Client: The target is the major pollen allergen Lig v 1, from Ligustrum vulgare.

Target sequence: EDVPQPPVSQFYIQGQVYCDTCRARFITELSEFIPGAGVRLQCKDGENGKVTFTEVGYTKAEGLYNMLIERDHKNEFCEITLISSSRKDCDEIPTEGWVKPSLKFVLNTVNGTTRTINPLGFLKKEVLPKCPQVFNKLGMYPPNM

Starting antibody Fv, numbered sequentially along each chain: VH: QVQLQESGPGLVKPSETLSLTCTVSGFSVREGDWHWVRQAPGKGLEWLGVIIDGGWVKYNTPFTSRLTISVDTSKNQFSLKLSSVTAADTAVYYCARFSDDDTFHWGQGTLVTVSS VL: EIVLTQSPDFQSVTPKEKVTITCRASQSVDNYLHWYQQKPDQSPKLLIKHAYFRESGIPSRFSGSGSGTDFTLTINSLEAEDAATYYCQQDSIISTTFGQGTKLEIK

Structure prediction before any mutation:
């Protein structure tokens, strides 16, 4: 008696990539989404820590990437990492410190659903002239002098 | 590996200015986010404020009139000044920053007592 | 402004028992919530980062769960050395918030 194989789980991982135009190390109203930016999704087994899969995605309009994952879902620890920018003036991957070059999450999405991941940002080479106004709106004070 | 070390006087008289310095090693104080947090005896943790890239500061609302946070890049330090102190400002003061995994990396803490 | 409310404020516990501490955020913080342990006269010690991930060197009896607004720290089979005050923290680069703390004592 043959037991049918269960169908492979399908779900989407999506998020946005932006240019951090103020080098604030967080998204602001002056941030600009980057089409054509690359991200990598890598997941590891929650028990043995071994990599279970890796996928690469690229952003389209509004800096949005949308990756279809076709596999049986498990409790996995996953990471989305910035890998490339389509903007030469905004392709610096943040170094060690506050800004996240990657985001970590637990993957347990139900079949046919979409998981939305927080935005990731490249640093712009030179800040926009209006950036001080953005910081003021956030309740921050300007540098002395 | 970032390391943070608080220093300053442990005793301050009421109405005077409390001054503390955090010495940073392993990373430039010019970049990133540099926080002060305090804890009064028997009380919870209280965030005081932050200084970030370019010298921009944000203070927790109750402290906006009394608190100054600043950076000295030549010494790789950031500092706290709290004016017009009272006994209510007696606390352990911590400097801190976010690590690359978005969690605080704390200094050891220094007790400051406000007493006449 | 995000408020973190812990429960309970205080709990007296017998060794080997399971302990559950909750933290409720006034608005969603996704998984940007961390748990700290603090013993008297010590700096806060990170236990669980990003709701789920045990920090290096933390015993496996500590675990975290939750997302959005409701988070839980669990201590499976409490040890005497776990007597401490526990704090949840929500963080952002220009503002951070701590829960009021949960004190655990051993009976």
């Amino acid at each position: 008696e043959d037991v049918p194989q269960p169908p492979v789980s399908q779900f989407y991982i999506q998020g946005q990539v932006y240019c951090d135009t103020c080098r604030a190390r967080f998204i602001t109203e002056l941030s600009e989404f980057i089409p054509g930016a690359g991200v990598r999704l890598q997941c590891k087994d929650g028990e043995n820590g071994k990599v279970t899969f890796t996928e690469v995605g690229y952003t389209k309009a509004e800096g949005l990437y949308n990756m279809l994952i076709e596999r049986d879902h498990k409790n996995e620890f996953c990471e989305i990492t910035l890998i490339s920018s389509s903007r030469k003036d905004c392709d610096e991957i943040p170094t060690e410190g506050w800004v996240k070059p990657s985001l970590k999450f637990v993957l347990n999405t139900v079949n046919g659903t979409t998981r939305t991941i927080n935005p990731l940002g490249f640093l712009k080479k030179e800040v926009l002239p209006k950036c001080p106004q953005v910081f003021n709106k956030l309740g921050m004070y300007p540098p002395n002098m | 590996q970032v390391q943070l070390q608080e220093s300053g006087p442990g005793l301050v008289k009421p109405s005077e200015t409390l001054s503390l310095t955090c010495t940073v090693s392993g990373f430039s104080v010019r970049e990133g986010d540099w926080h002060w947090v305090r804890q009064a005896p028997g009380k919870g943790l209280e965030w005081l404020g932050v200084i970030i890239d370019g010298g921009w500061v944000k203070y927790n609302t109750p402290f906006t009139s009394r608190l100054t946070i600043s950076v000295d890049t030549s010494k790789n330090q950031f500092s706290l000044k709290l004016s017009s102190v009272t006994a209510a400002d007696t606390a352990v003061y911590y400097c801190a920053r976010f690590s690359d995994d978005d969690t605080f990396h704390w200094g050891q803490g220094t007790l400051v007592t406000v007493s006449s | 402004e995000i408020v973190l409310t812990q429960s309970p404020d205080f709990q007296s516990v017998t060794p080997k028992e399971k302990v559950t501490i909750t933290c409720r955020a006034s608005q969603s913080v996704d998984n940007y919530l961390h748990w700290y342990q603090q013993k008297p006269d010590q700096s806060p010690k990170l236990l669980i980062k990003h709701a789920y991930f045990r920090e290096s060197g933390i015993p496996s009896r500590f675990s975290g769960s939750g997302s959005g607004t409701d988070f839980t720290l669990t201590i499976n089979s409490l040890e005497a050395e776990d007597a401490a005050t526990y704090y949840c923290q929500q963080d952002s680069i220009i503002s951070t918030t701590f829960g009021q703390g949960t004190k655990l004592e051993i009976k």

Consultant: All the structures and outcomes here are computed predictions, and none is confirmed by experiment.

Client: What does VH tryptophan 56 to methionine do?

Consultant: It is predicted to diminish binding. In CDR-H2, Trp56 lies against the target's Pro132, Phe135 and the stretch from Met140 to Pro143. Methionine cannot be placed reliably, so its contacts are unknown, but a flexible chain may be a poor substitute for a broad ring on this nonpolar surface. The start remains the running best.

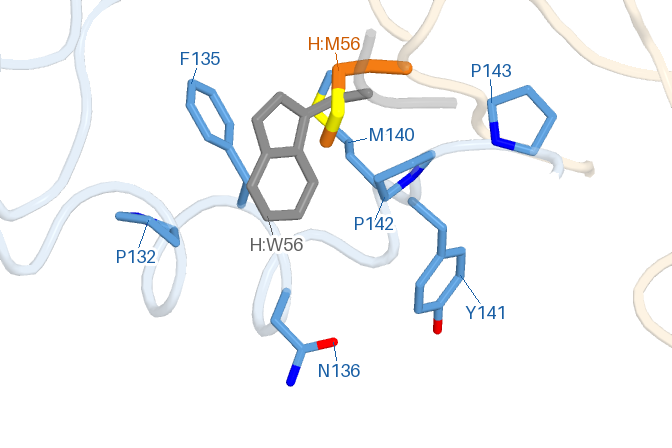
VH tryptophan 56 to methionine, with the old side chain gray, the new one orange, and target residues including Phe135 and Met140 blue. The close-ups each come from a single predicted structure, whose polar contacts are dashed; some don't hold up in repeat predictions, and the text doesn't count them.

Client: How about VH isoleucine 52 to phenylalanine, VL asparagine 31 to tyrosine and VL isoleucine 93 to aspartate together?

Consultant: Predicted binding is about the same, so none is kept. VH Phe52 rests on target Met140, as isoleucine does. VL Tyr31 trades a hydrogen bond to the target's Lys104 backbone for one to Asn111 and contact with Arg115. VL Asp93 gives up isoleucine's packing on target Phe26 and only grazes Trp98. The binder also shifts, and VH Asp33 gains a salt bridge to target Arg25, so gains and losses may cancel.

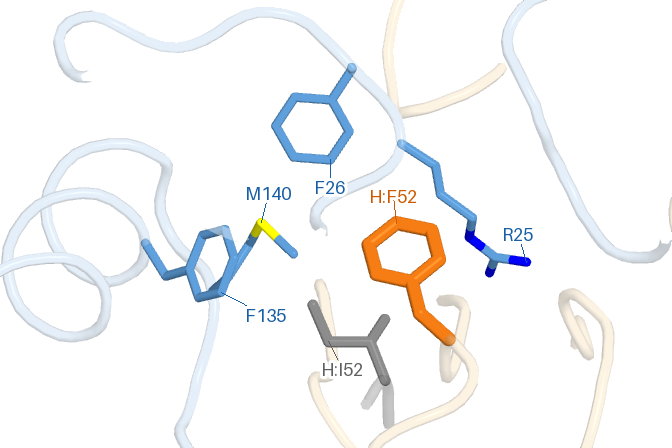
VH isoleucine 52 to phenylalanine, with target Arg25, Phe26, Phe135 and Met140.

Client: And VH aspartate 33 to asparagine?

Consultant: The predicted effect is neutral. Asp33 in CDR-H1 sits against target Trp98, whereas the uncharged asparagine just brushes target Arg25. VH Asp53 loses its salt bridge to that arginine, while the VH Glu31 backbone gains a hydrogen bond to it. The contacts rearrange without evident benefit, and Asp33 stays.

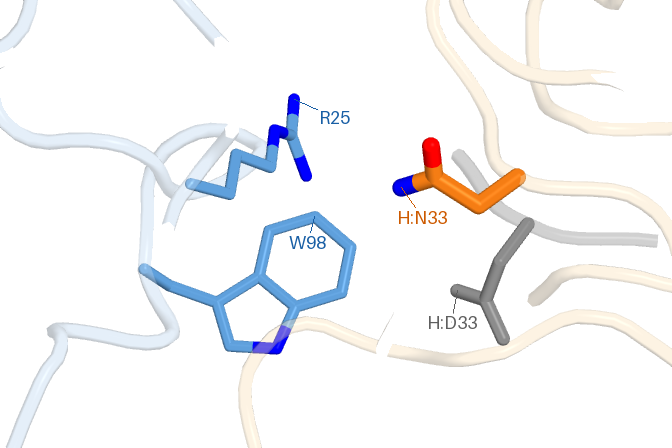
VH aspartate 33 to asparagine, beside target Arg25 and Trp98.

Client: What of VH phenylalanine 98 to leucine, VH aspartate 100 to tyrosine and VL isoleucine 93 to proline?

Consultant: This candidate outperforms the start in silico and becomes the running best, with all three edits carried forward. In CDR-H3, Asp100 holds a negative charge near target Glu96, while Tyr100 is neutral and leans on target Pro101. The smaller VH Leu98 touches target Trp98 more lightly than phenylalanine does. In CDR-L3, Pro93 keeps the contact with target Phe26 but not Trp98. Relief of charge repulsion is plausible, but this candidate cannot assign credit to any one edit.

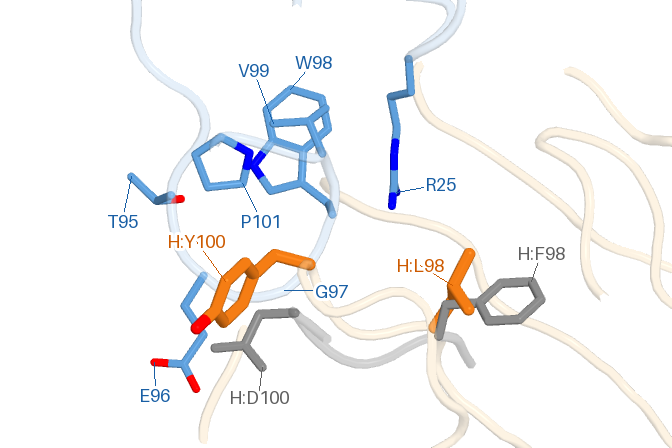
VH aspartate 100 to tyrosine and phenylalanine 98 to leucine, with target Glu96, Gly97, Trp98 and Pro101.

Client: How does VH tryptophan 56 to tyrosine fare?

Consultant: It is predicted to bind worse, so Trp56 stays. Tyrosine reaches the same target residues, and backbone hydrogen bonds even appear elsewhere, so the contacts do not explain the loss. Perhaps the smaller ring covers the patch less well in this setting.

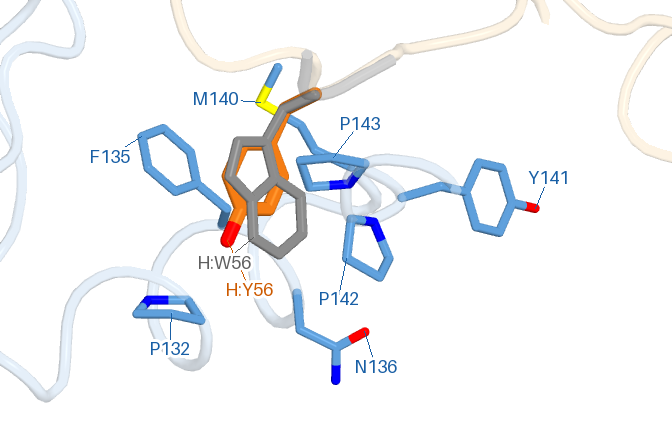
VH tryptophan 56 to tyrosine, against target Pro132, Phe135 and Met140 through Pro143.

Client: Suppose VH aspartate 53 to isoleucine comes with VH lysine 58 to glycine and VH serine 99 to tyrosine?

Consultant: That leaves predicted binding essentially unchanged, and the running best stands. Ile53 settles against target Arg25, where Asp53 now has no stable partner, and Tyr99 makes a backbone hydrogen bond to target Lys100. Gly58, however, loses lysine's hydrogen bond to the target's Leu138 backbone and most of its contact with Met140. That loss could offset the gains.

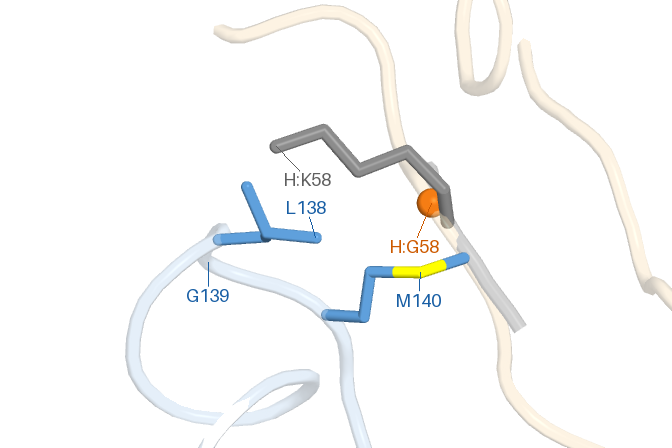
VH lysine 58 to glycine, near target Leu138, Gly139 and Met140.

Client: What happens with VH tryptophan 56 to isoleucine?

Consultant: The predicted effect is strongly negative, and the edit is dropped. Isoleucine has no dependable modelled position to compare with tryptophan's. My inference is that a short, branched side chain cannot span the surface from target Phe135 to Pro143, and being hydrophobic is not enough.

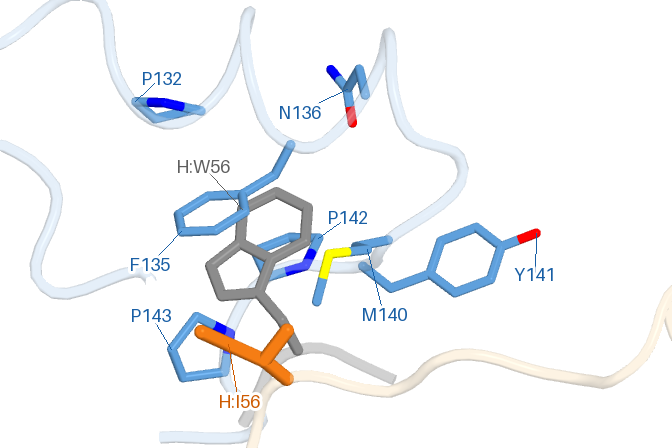
VH tryptophan 56 to isoleucine, with target Phe135, Met140, Tyr141 and Pro143.

Client: And VH tyrosine 100 to aspartate, which restores the starting residue?

Consultant: It performs about like the running best in silico, and Tyr100 is retained. Aspartate gives up the contact with target Pro101 and again sits near the like charge of Glu96, but it also packs against that glutamate and makes a backbone hydrogen bond to target Lys100. This argues against charge relief alone explaining the earlier gain from three edits.

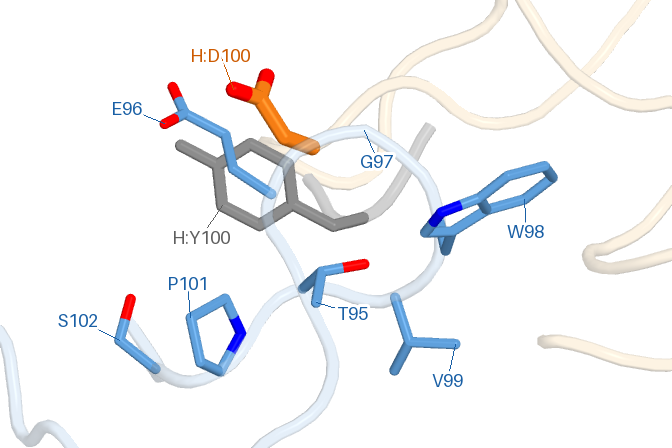
VH tyrosine 100 to aspartate, along the target segment containing Glu96, Trp98 and Pro101.

Client: What about VH glutamate 31 to tryptophan, VH glycine 32 to phenylalanine and VL tyrosine 32 to asparagine?

Consultant: There is little predicted difference, and none is carried forward. The original CDR-H1 residues only skim the target. Trp31 lies against target Trp98 and forms backbone hydrogen bonds with it and Arg25, while Phe32 covers target Gly97. Meanwhile, the shorter VL Asn32 loses tyrosine's hydrogen bond to target Asn118. Either the added aromatic contact is worth little or the VL edit offsets it.

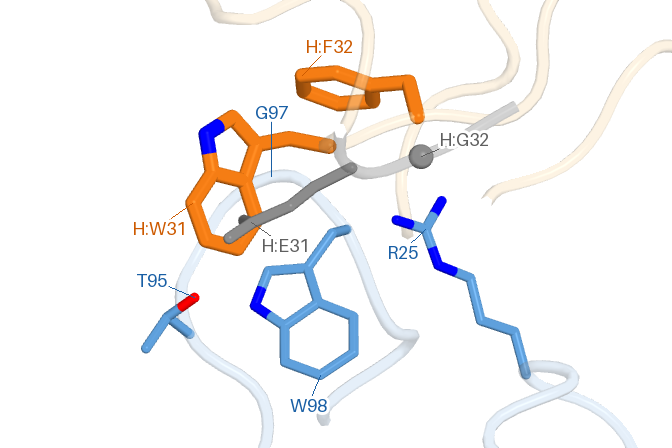
VH glutamate 31 to tryptophan and glycine 32 to phenylalanine, with target Arg25, Gly97 and Trp98.

Client: What is the effect of VL phenylalanine 53 to leucine?

Consultant: It probably underperforms in silico, though that is uncertain, and Phe53 stays. Both side chains at this CDR-L2 position meet target Phe77 and Lys104, and neighboring VL Tyr52 gains contacts, so there is no obvious cause. A flat ring may fit better against the target's phenylalanine and the nonpolar stem of its lysine.

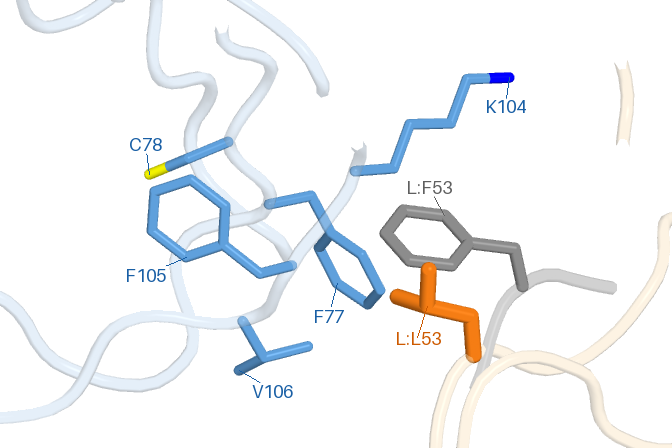
VL phenylalanine 53 to leucine, beside target Phe77, Lys104, Phe105 and Val106.

Client: How do VH tryptophan 56 to arginine, VH leucine 98 to phenylalanine and VL threonine 96 to serine do together?

Consultant: They are predicted to diminish binding and are set aside. Of tryptophan's broad patch on the target, the charged Arg56 retains only Phe135. VH Phe98 presses more closely on target Gly97 and Trp98, and VL position 96 has no lasting target contact with either residue. The lost packing at VH position 56 is the likeliest cause, although it is not isolated here.

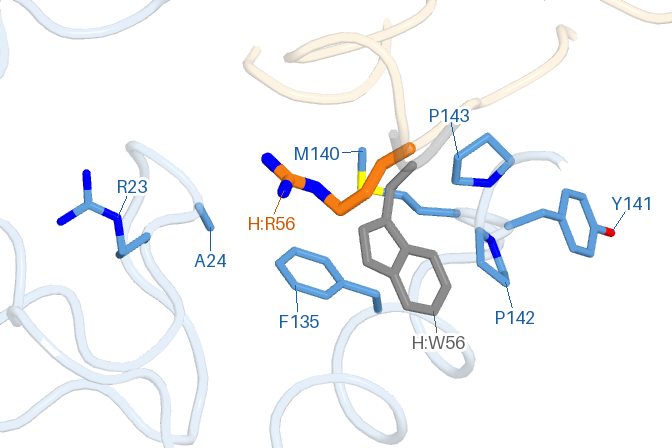
VH tryptophan 56 to arginine, with target Arg23, Ala24, Phe135 and Met140 through Pro143.

Client: And VH aspartate 53 to isoleucine on its own?

Consultant: It is predicted to boost binding greatly, giving a new running best. In place of an aspartate with no consistent contact, Ile53 in CDR-H2 nestles against target Arg25 and Glu96. VL Asp91 also gains contact with target Trp98. Arginine and glutamate have hydrocarbon stems behind their charged tips, which isoleucine may cover without bringing another negative charge near Glu96. Since the same edit gives no gain alongside VH Gly58 and Tyr99, one or both of those apparently cancel its benefit.

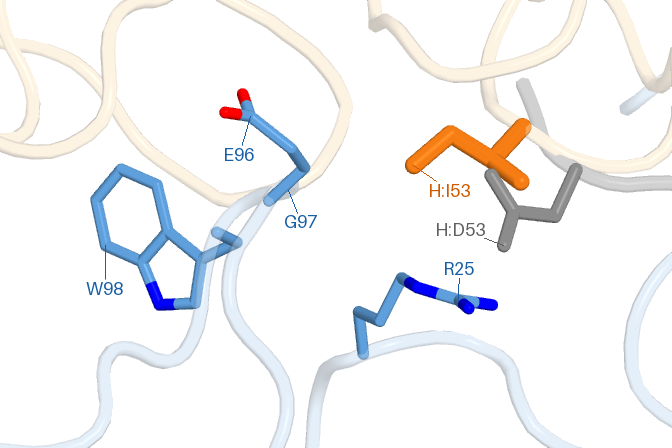
VH aspartate 53 to isoleucine, near target Arg25, Glu96, Gly97 and Trp98.

Client: What does VL serine 92 to glycine do?

Consultant: This candidate is predicted to bind slightly better and becomes the running best. Either residue in CDR-L3 makes only glancing contact with target Trp98, so the local contacts offer no explanation. VH Asp102 gains packing against target Lys100, and glycine's flexibility may allow a small adjustment of the loops.

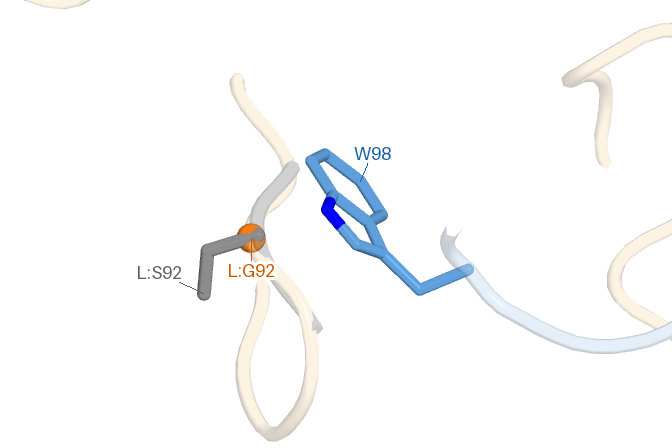
VL serine 92 to glycine, beside target Trp98.

Client: How does VH tryptophan 56 to tyrosine fare on this background?

Consultant: Here it is about level with the running best in silico, and Trp56 stays. Tyrosine loses target Pro132 but keeps the rest of the patch. Elsewhere, VL Asp30 gains a salt bridge to target Arg115, while VL Phe53 loses contact with target Phe105 and Val106. Given its earlier predicted cost, tolerance for tyrosine seems to depend on the surrounding interface.

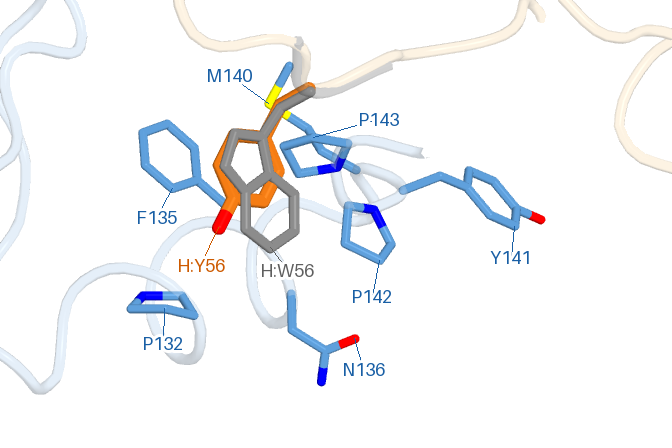
VH tryptophan 56 to tyrosine, with target Pro132, Phe135, Met140 and Tyr141.

Client: Which design is best overall?

Consultant: The one carrying VH Ile53, Leu98 and Tyr100 with VL Gly92 and Pro93. It is predicted to bind far better than the start, and its interface is modelled with confidence.

Its sequence: VH: QVQLQESGPGLVKPSETLSLTCTVSGFSVREGDWHWVRQAPGKGLEWLGVIIIGGWVKYNTPFTSRLTISVDTSKNQFSLKLSSVTAADTAVYYCARLSYDDTFHWGQGTLVTVSS VL: EIVLTQSPDFQSVTPKEKVTITCRASQSVDNYLHWYQQKPDQSPKLLIKHAYFRESGIPSRFSGSGSGTDFTLTINSLEAEDAATYYCQQDGPISTTFGQGTKLEIK

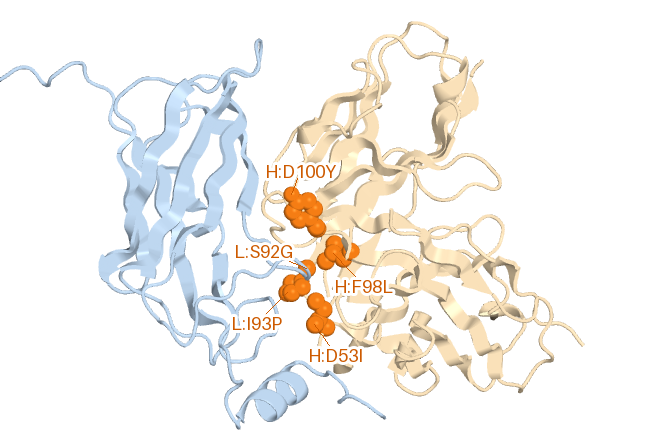
The whole final complex, with the target pale blue, the binder pale orange and side chains that differ from the start as orange spheres.

Client: So what does this target want from a binder?

Consultant: The predictions chiefly favor nonpolar packing from CDR-H2: a large aromatic at VH position 56, most reliably tryptophan, over target Phe135 and Met140 through Pro143, and isoleucine rather than aspartate at VH position 53, against target Arg25 and Glu96. More tentatively, they favor phenylalanine at VL position 53, on target Phe77 and Lys104, and they give glycine a slight edge at VL position 92.

VH Leu98 on target Trp98 and VL Pro93 on target Phe26 and Trp98 are supported only as part of a group of edits. VH Lys58 and VL Tyr32 supply modelled hydrogen bonds to target Leu138 and Asn118, respectively, and look worth keeping, though neither is tested alone. VH position 100 accepts tyrosine or aspartate.

The predictions argue against methionine, isoleucine and probably arginine at VH position 56, and against assuming that added contacts make a better design, since several candidates gain them without any predicted benefit.